# Shaping a minibinder for a response regulator receiver

The target is a response regulator receiver from Actinomycetota. The site considered here combines helical surface, a few strand residues and the adjoining loops.

Target sequence: MTTVLLVDDHELIRSGLAAVIDLEDDLTVVGTAATVAAGLAAIAQLAPDVVVADLQLPDGTGLDIARAVRGENDSTGLVVLTMHSGDDQIFAAMEAGASGFVGKEAPAQEVVRTIRHAAVSPRSFVCSGLAEAMVRRVGAGTARLSDREHDVLLLLAEGLGTAAIAERLFMSESTAKSHLGHIYQKLGAANRAQALVTAMRIGLLSSVQPGT

The starting minibinder, 93 residues long: RSEFEAFLEELERAPGGISDEERERLRRAYEDPEEEPDISREELVRRVRRALRYGGFMEASAAAYVALRLPRPRALRVLSAYEEILAARPSRR

Backbone model:
Amino acid sequence: MTTVLLVDDHELIRSGLAAVIDLEDDLTVVGTAATVAAGLAAIAQLAPDVVVADLQLPDGTGLDIARAVRGENDSTGLVVLTMHSGDDQIFAAMEAGASGFVGKEAPAQEVVRTIRHAAVSPRSFVCSGLAEAMVRRVGAGTARLSDREHDVLLLLAEGLGTAAIAERLFMSESTAKSHLGHIYQKLGAANRAQALVTAMRIGLLSSVQPGT
Amino acid sequence: RSEFEAFLEELERAPGGISDEERERLRRAYEDPEEEPDISREELVRRVRRALRYGGFMEASAAAYVALRLPRPRALRVLSAYEEILAARPSRR
């Protein structure tokens, strides 16, 4: 029997969560709270297997609960609920040590599945749309390379030095160095190796790579 | 404050909210002057279980809330009206 604490200041939401959870033979609600402070007190008193916390609470956030619990232990499951799921909120929940992140408009069974996951694997973060959010994060971090900068990057990946790149692309060494500087700045790289590794991670270069 | 008014307030605070027209539709379902039908406890339980098992989170939440707090015939009418409101909303991607 997995024990669940609910922390949400919406009585409608608490009633729905409690009913959905109590329909399941392996889950039971052992308490509710409407604030961060009451939630933390209930966690200390009841030692629930899983805490389901609303992201927005009157005196703070469900992430405050997540961070506080993870400061004490790694065995308690932490599920964060939200009215609005943005990429930044997903990543903040993951960084706070949550086990799952679920929108309040999600199917009721998704909440149940996330609670079960949190009970078994409290340190493994799950969220619908996490992969898409990660792709968007990487894409937003990718500098848009000009066509010329992309040509330079490809030759850099082939192992050519600045002079060879300049010769191959019919430009001066000064111009080639300028393109490399812009590429490094756009990729956040301090050197050639970092630039190539970063470019591969974010999909600017193919998986077929010359020797590092 | 009545349990029905509390329900409306909670819906207004919930994801998606409710419009003024939707609020009035729910109020008409609750206040219907028609003779109260003899609704069995088993029929209400069956409707609530269907919402909890197969419904969206808001439908499940509303079903649980009204079943626990409103008289059975009113709970059923309000739940039915809310399910129609949700069904009329545009599909999401």

Every structure and binding outcome here is computed, and none has been measured. Each step alters the parent sequence, meaning the best design so far, and changes are always to the binder.

## Helices 3 and 4

Step 1. Suppose we make L52E in helix 3, G55Q in the following loop and A64Y in helix 4. The starting design has no reliable placement on the target, so its contacts are unknown. Would predicted binding be poorer?

Prediction: Yes, poorer. The variant cannot be placed either, so no contacts explain why. We keep the starting sequence.

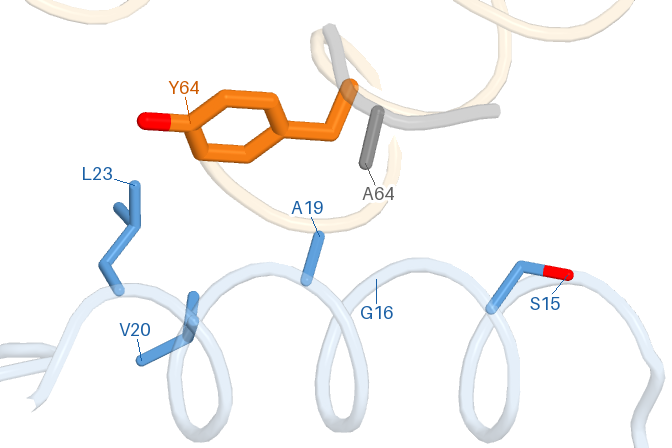
A64Y (old side chain gray, new orange) with target Ser15, Gly16, Ala19, Val20 and Leu23 (blue). Only one of the repeated predictions is pictured each time, with dashes for its possible hydrogen bonds; the text goes by what most predictions agree on, which may be fewer bonds.

Step 2. Take V45E in helix 3 with F57W and Y65F in helix 4, again with no known contacts beforehand. Does the modelled binder become less sticky?

Prediction: No, far stickier, and this becomes the parent sequence. Binder Trp57 nestles among target Ile13, Leu81, Thr82, Met83, Ala106, Ala108 and Val111. It hydrogen-bonds to the target backbone at Gly103, while its own backbone bonds to that of Ala106. Binder Glu45 meets target Leu23, and binder Phe65 meets target Leu12. The large indole plausibly anchors the complex, though the three changes share the credit.

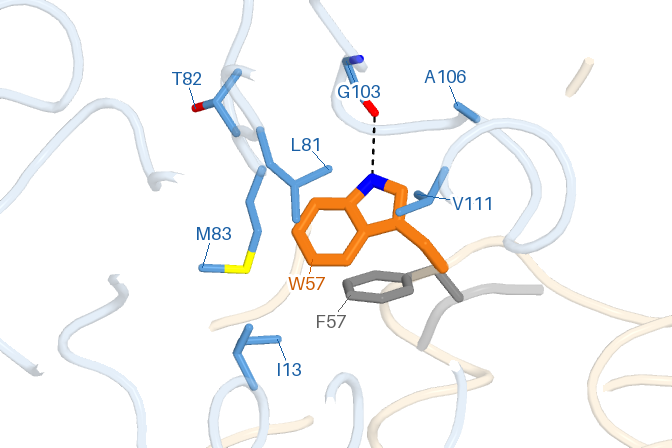
F57W with target Ile13, Leu81, Thr82, Met83, Gly103, Ala106 and Val111.

## The tail and helix 1

Step 3. R92Y replaces a tail arginine that only grazes target Glu105. Should we expect a better binder than the parent sequence?

Prediction: No, a far poorer one, with no dependable pose. Losing positive charge near a glutamate might matter, but so faint a contact hardly explains it.

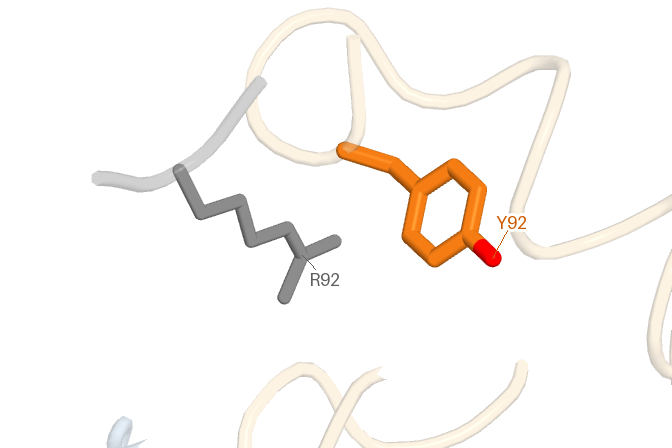
R92Y laid onto the parent's pose, with no target residue near enough to draw.

Step 4. E10D shortens a helix 1 glutamate lying against target His10 and Leu12. Is its computed effect affinity-enhancing, affinity-reducing or neutral?

Prediction: Strongly affinity-reducing, and the placement becomes uncertain. Aspartate keeps the charge but perhaps offers too little hydrocarbon to the target's leucine.

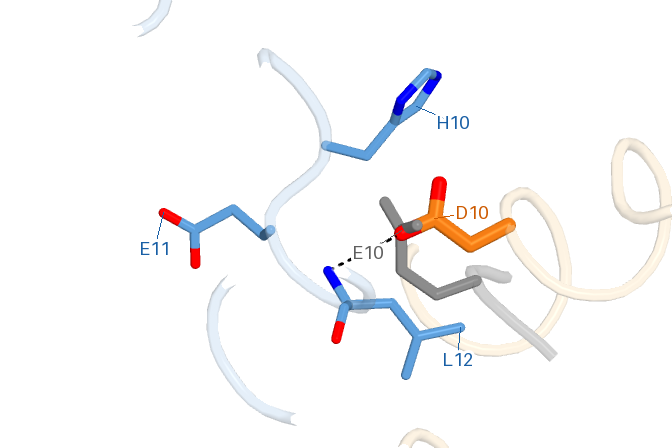
E10D with target His10, Glu11 and Leu12.

Step 5. Suppose R92I puts a branched hydrophobic residue where the tail arginine brushes target Glu105. Would predicted binding suffer?

Prediction: Yes, greatly. No clear pose survives, and again the contacts leave the size of the loss unexplained.

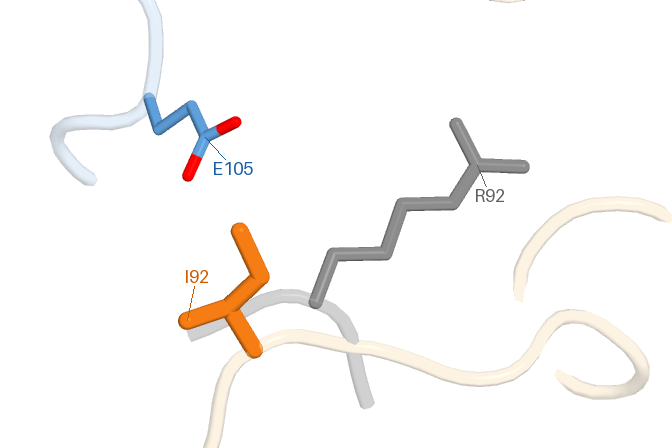
R92I laid onto the parent's pose, with target Glu105.

## Helix 4 and its surroundings

Step 6. Consider E45D, A62S and R69K. Binder Glu45 rests on target Leu23. In helix 4, Ala62 touches target Leu12, while Arg69 forms a salt bridge with target Glu11 and a hydrogen bond with target Ser15. Is the modelled binder less sticky?

Prediction: Yes, far less, and it has no settled position. Conservative changes still alter reach and polarity, though we cannot tell which matters here.

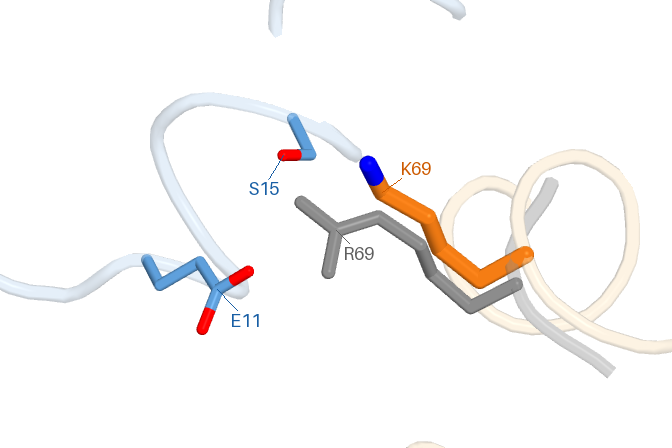
R69K with target Glu11 and Ser15.

Step 7. P15W replaces a loop proline touching target Met83, and S61H replaces a helix 4 serine against target Gly16 and Leu17. Is this version expected to outdo the parent sequence?

Prediction: No, it is a far poorer binder, lacking a trustworthy pose. Histidine may crowd the target helix, or tryptophan may disturb the binder's loop.

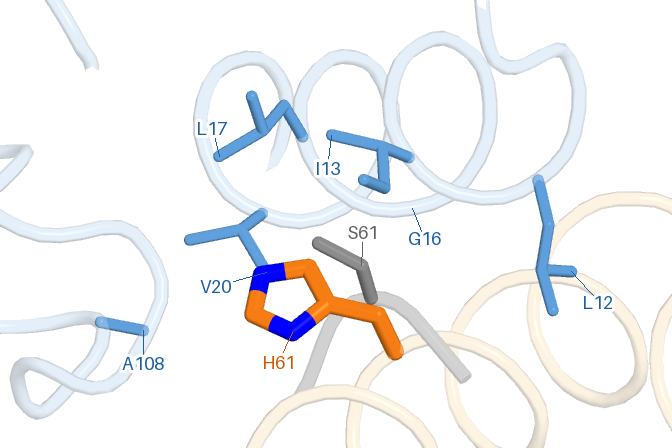
S61H with target Leu12, Ile13, Gly16, Leu17, Val20 and Ala108.

Step 8. A62F enlarges the alanine that touches target Leu12. How would you classify its predicted effect on affinity: enhancing, reducing or neutral?

Prediction: Sharply reducing. The binder no longer docks convincingly, possibly because a ring cannot fit where a methyl group sits.

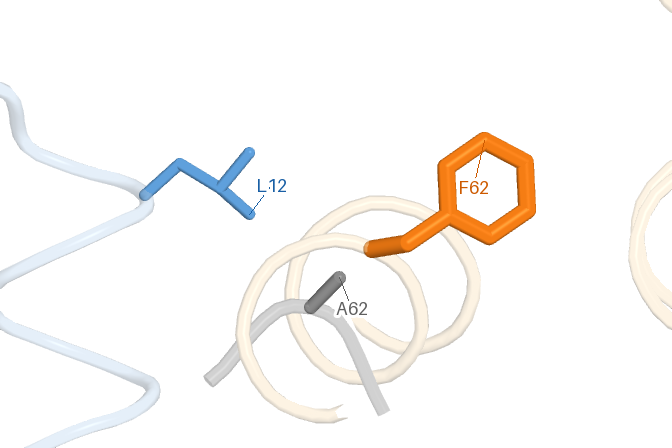
A62F with target Leu12.

Step 9. Suppose we combine R49V, G56Y and M58E. Arg49 in helix 3 leans on target Leu23 and hydrogen-bonds to its backbone. Loop residue Gly56 skims target Ala106, Pro107 and Ala108, and Met58 in helix 4 contacts target Leu12, Ile13 and Met83. Would computed binding be poorer?

Prediction: Yes, much poorer, with no reliable placement. A charge facing that hydrophobic patch is one suspect, alongside a crowded loop and a lost hydrogen bond.

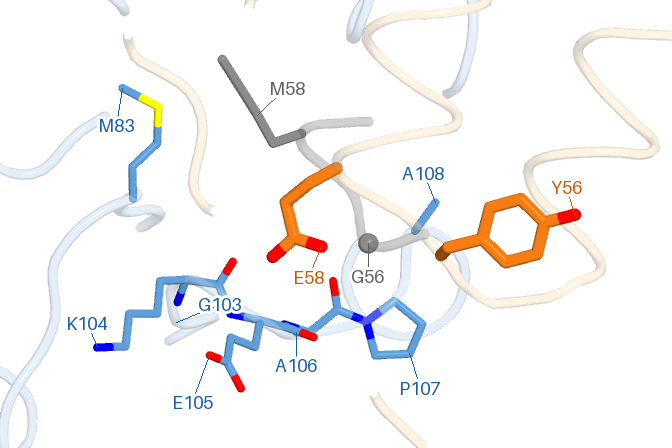
M58E and G56Y laid onto the parent's pose, with target Met83 and Gly103 through Ala108.

Step 10. W57F restores phenylalanine where tryptophan reaches target Leu81, Thr82 and Val111 and bonds to Gly103. Does the modelled binder lose stickiness?

Prediction: Yes, it is less sticky. Binder Phe57 touches target Ile13, Leu17 and Lys104 and keeps the backbone bond to Ala106, but loses the strand contacts and the Gly103 bond. Binder Met58 parts from target Met83, and binder Ser61 from target Gly16 and Leu17. New contacts, including a salt bridge from binder Arg13 to target Asp9, apparently cannot compensate. This single change suggests that the indole's size and NH group suit the pocket. The parent sequence remains that of step 2.

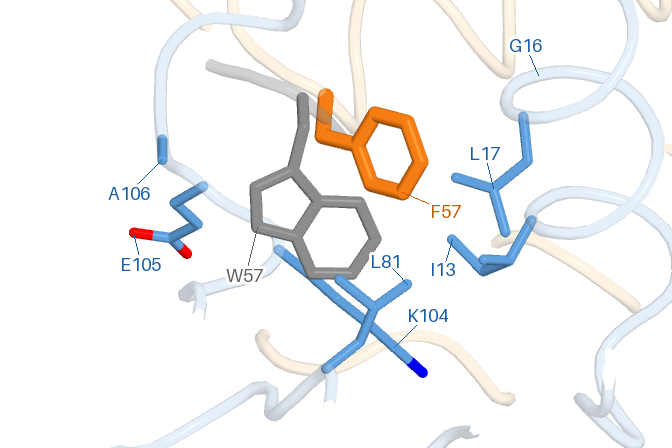
W57F with target Ile13, Gly16, Leu17, Leu81 and Lys104 through Ala106.

## The rim of the interface

Step 11. R49S shortens the arginine on target Leu23, while R92K keeps a positive charge near target Glu105. Is this predicted to bind better than the parent sequence?

Prediction: No, far worse, and its position is unresolved. Serine may fall short of target Leu23, or the tail may need arginine specifically.

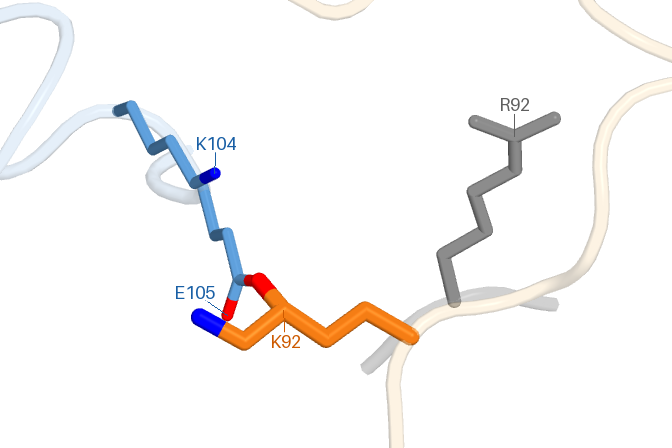
R92K with target Lys104 and Glu105.

Step 12. E10V replaces the glutamate against target His10 and Leu12. Does it enhance, reduce or preserve computed affinity?

Prediction: It enhances affinity and joins the parent sequence. Binder Val10 sits on target Leu12, and binder Pro15 gains target Glu105. Meanwhile binder Ala62 leaves target Leu12, and binder Arg69 loses its bond to target Ser15. Since aspartate and valine are both short, nonpolar character probably explains their opposite effects.

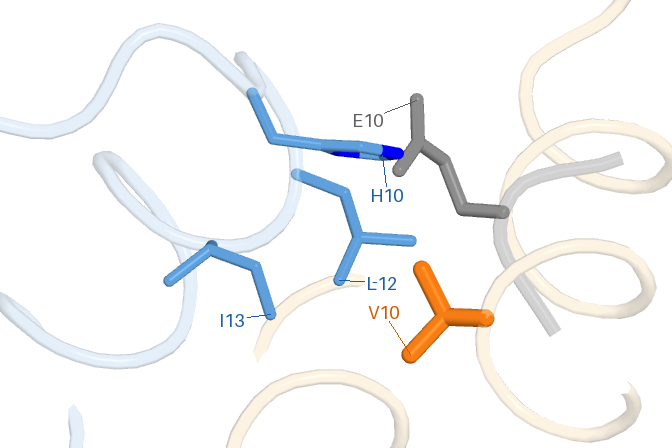
E10V with target His10, Leu12 and Ile13.

Step 13. Suppose R49L replaces the arginine on target Leu23, and L68T replaces a helix 4 leucine on target Ala19. Would we expect a poorer binder?

Prediction: Yes, a poorer one, so neither change stays. Binder Leu49 still meets target Leu23, but binder Thr68 scarcely reaches target Ala19. Thinner packing or the missing arginine could be responsible.

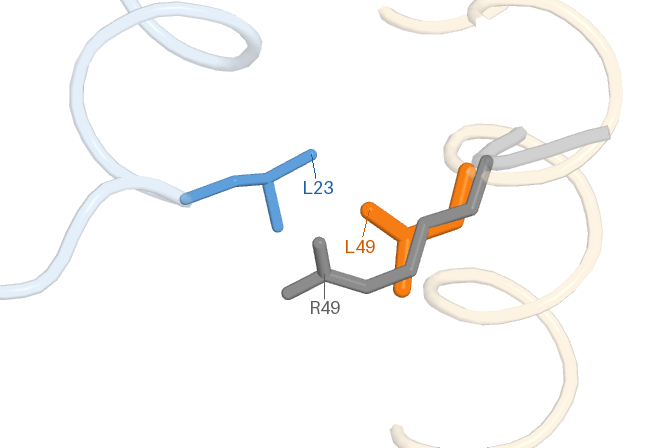
R49L with target Leu23.

Step 14. F7Y adds a hydroxyl to a helix 1 ring grazing target Leu12, and R69V replaces the arginine paired with target Glu11. Does the modelled binder become less sticky?

Prediction: No, stickier, and both changes are kept. Binder Tyr7 still only grazes target Leu12, and binder Val69 makes no lasting contact. The salt bridge seems dispensable, but the contacts do not explain the gain.

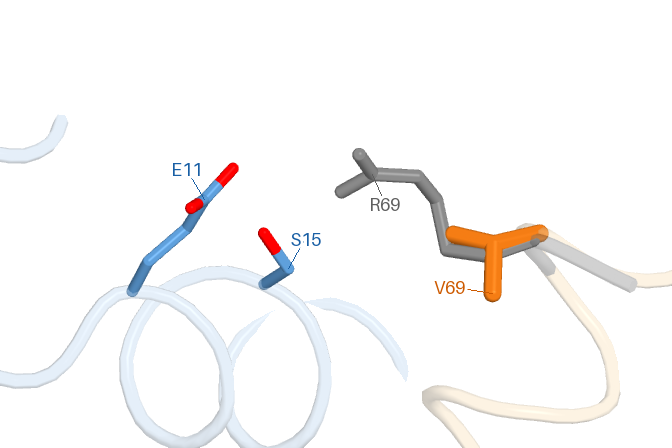
R69V with target Glu11 and Ser15.

Step 15. L86Y replaces a helix 5 leucine with no persistent target contact. Is this version predicted to beat the parent sequence?

Prediction: Yes, it is the better binder and is carried forward. Binder Tyr86 makes no persistent contact either, and binder Trp57 loses touch with target Lys104 and Ala108. Any benefit is presumably indirect.

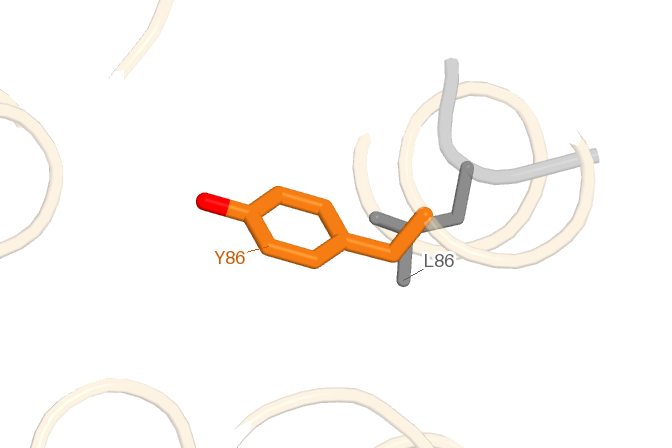
L86Y, with no target residue near enough to draw.

## What this target wants

The best design carries F7Y, E10V, V45E, F57W, Y65F, R69V and L86Y. It is predicted to bind far better than the start, through a confidently modelled interface.

Final sequence: RSEFEAYLEVLERAPGGISDEERERLRRAYEDPEEEPDISREELERRVRRALRYGGWMEASAAAFVALVLPRPRALRVLSAYEEIYAARPSRR

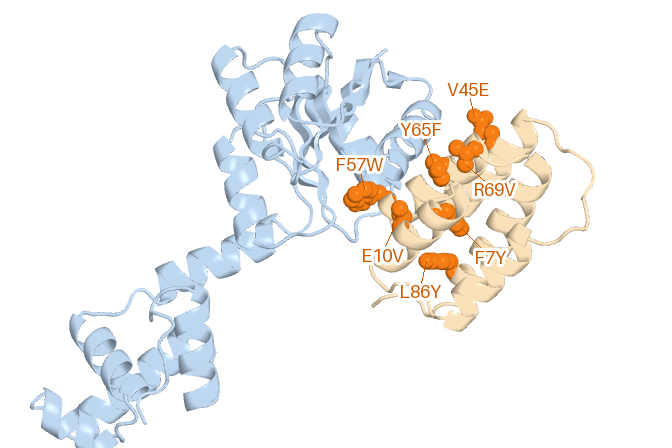
The final complex, with the target pale blue, the binder pale orange and changed side chains as orange spheres.

The predictions favor tryptophan at binder position 57, filling the pocket around target Ile13, Leu81 and Val111 and bonding to the Gly103 backbone. They also favor nonpolar valine at position 10, against target Leu12 and Ile13.

Other preferences rest on grouped changes and are less certain. Hydrophobic Met58, Phe65 and Leu68 on the binder cover target Met83, Leu12 and Ala19 respectively. The binder's long Glu45 and Arg49 reach target Leu23, and its small Ser61 fits against target Gly16.

The predictions argue against aspartate at binder position 10, phenylalanine at 57 or 62, and replacing Arg92, however slight its contact appears.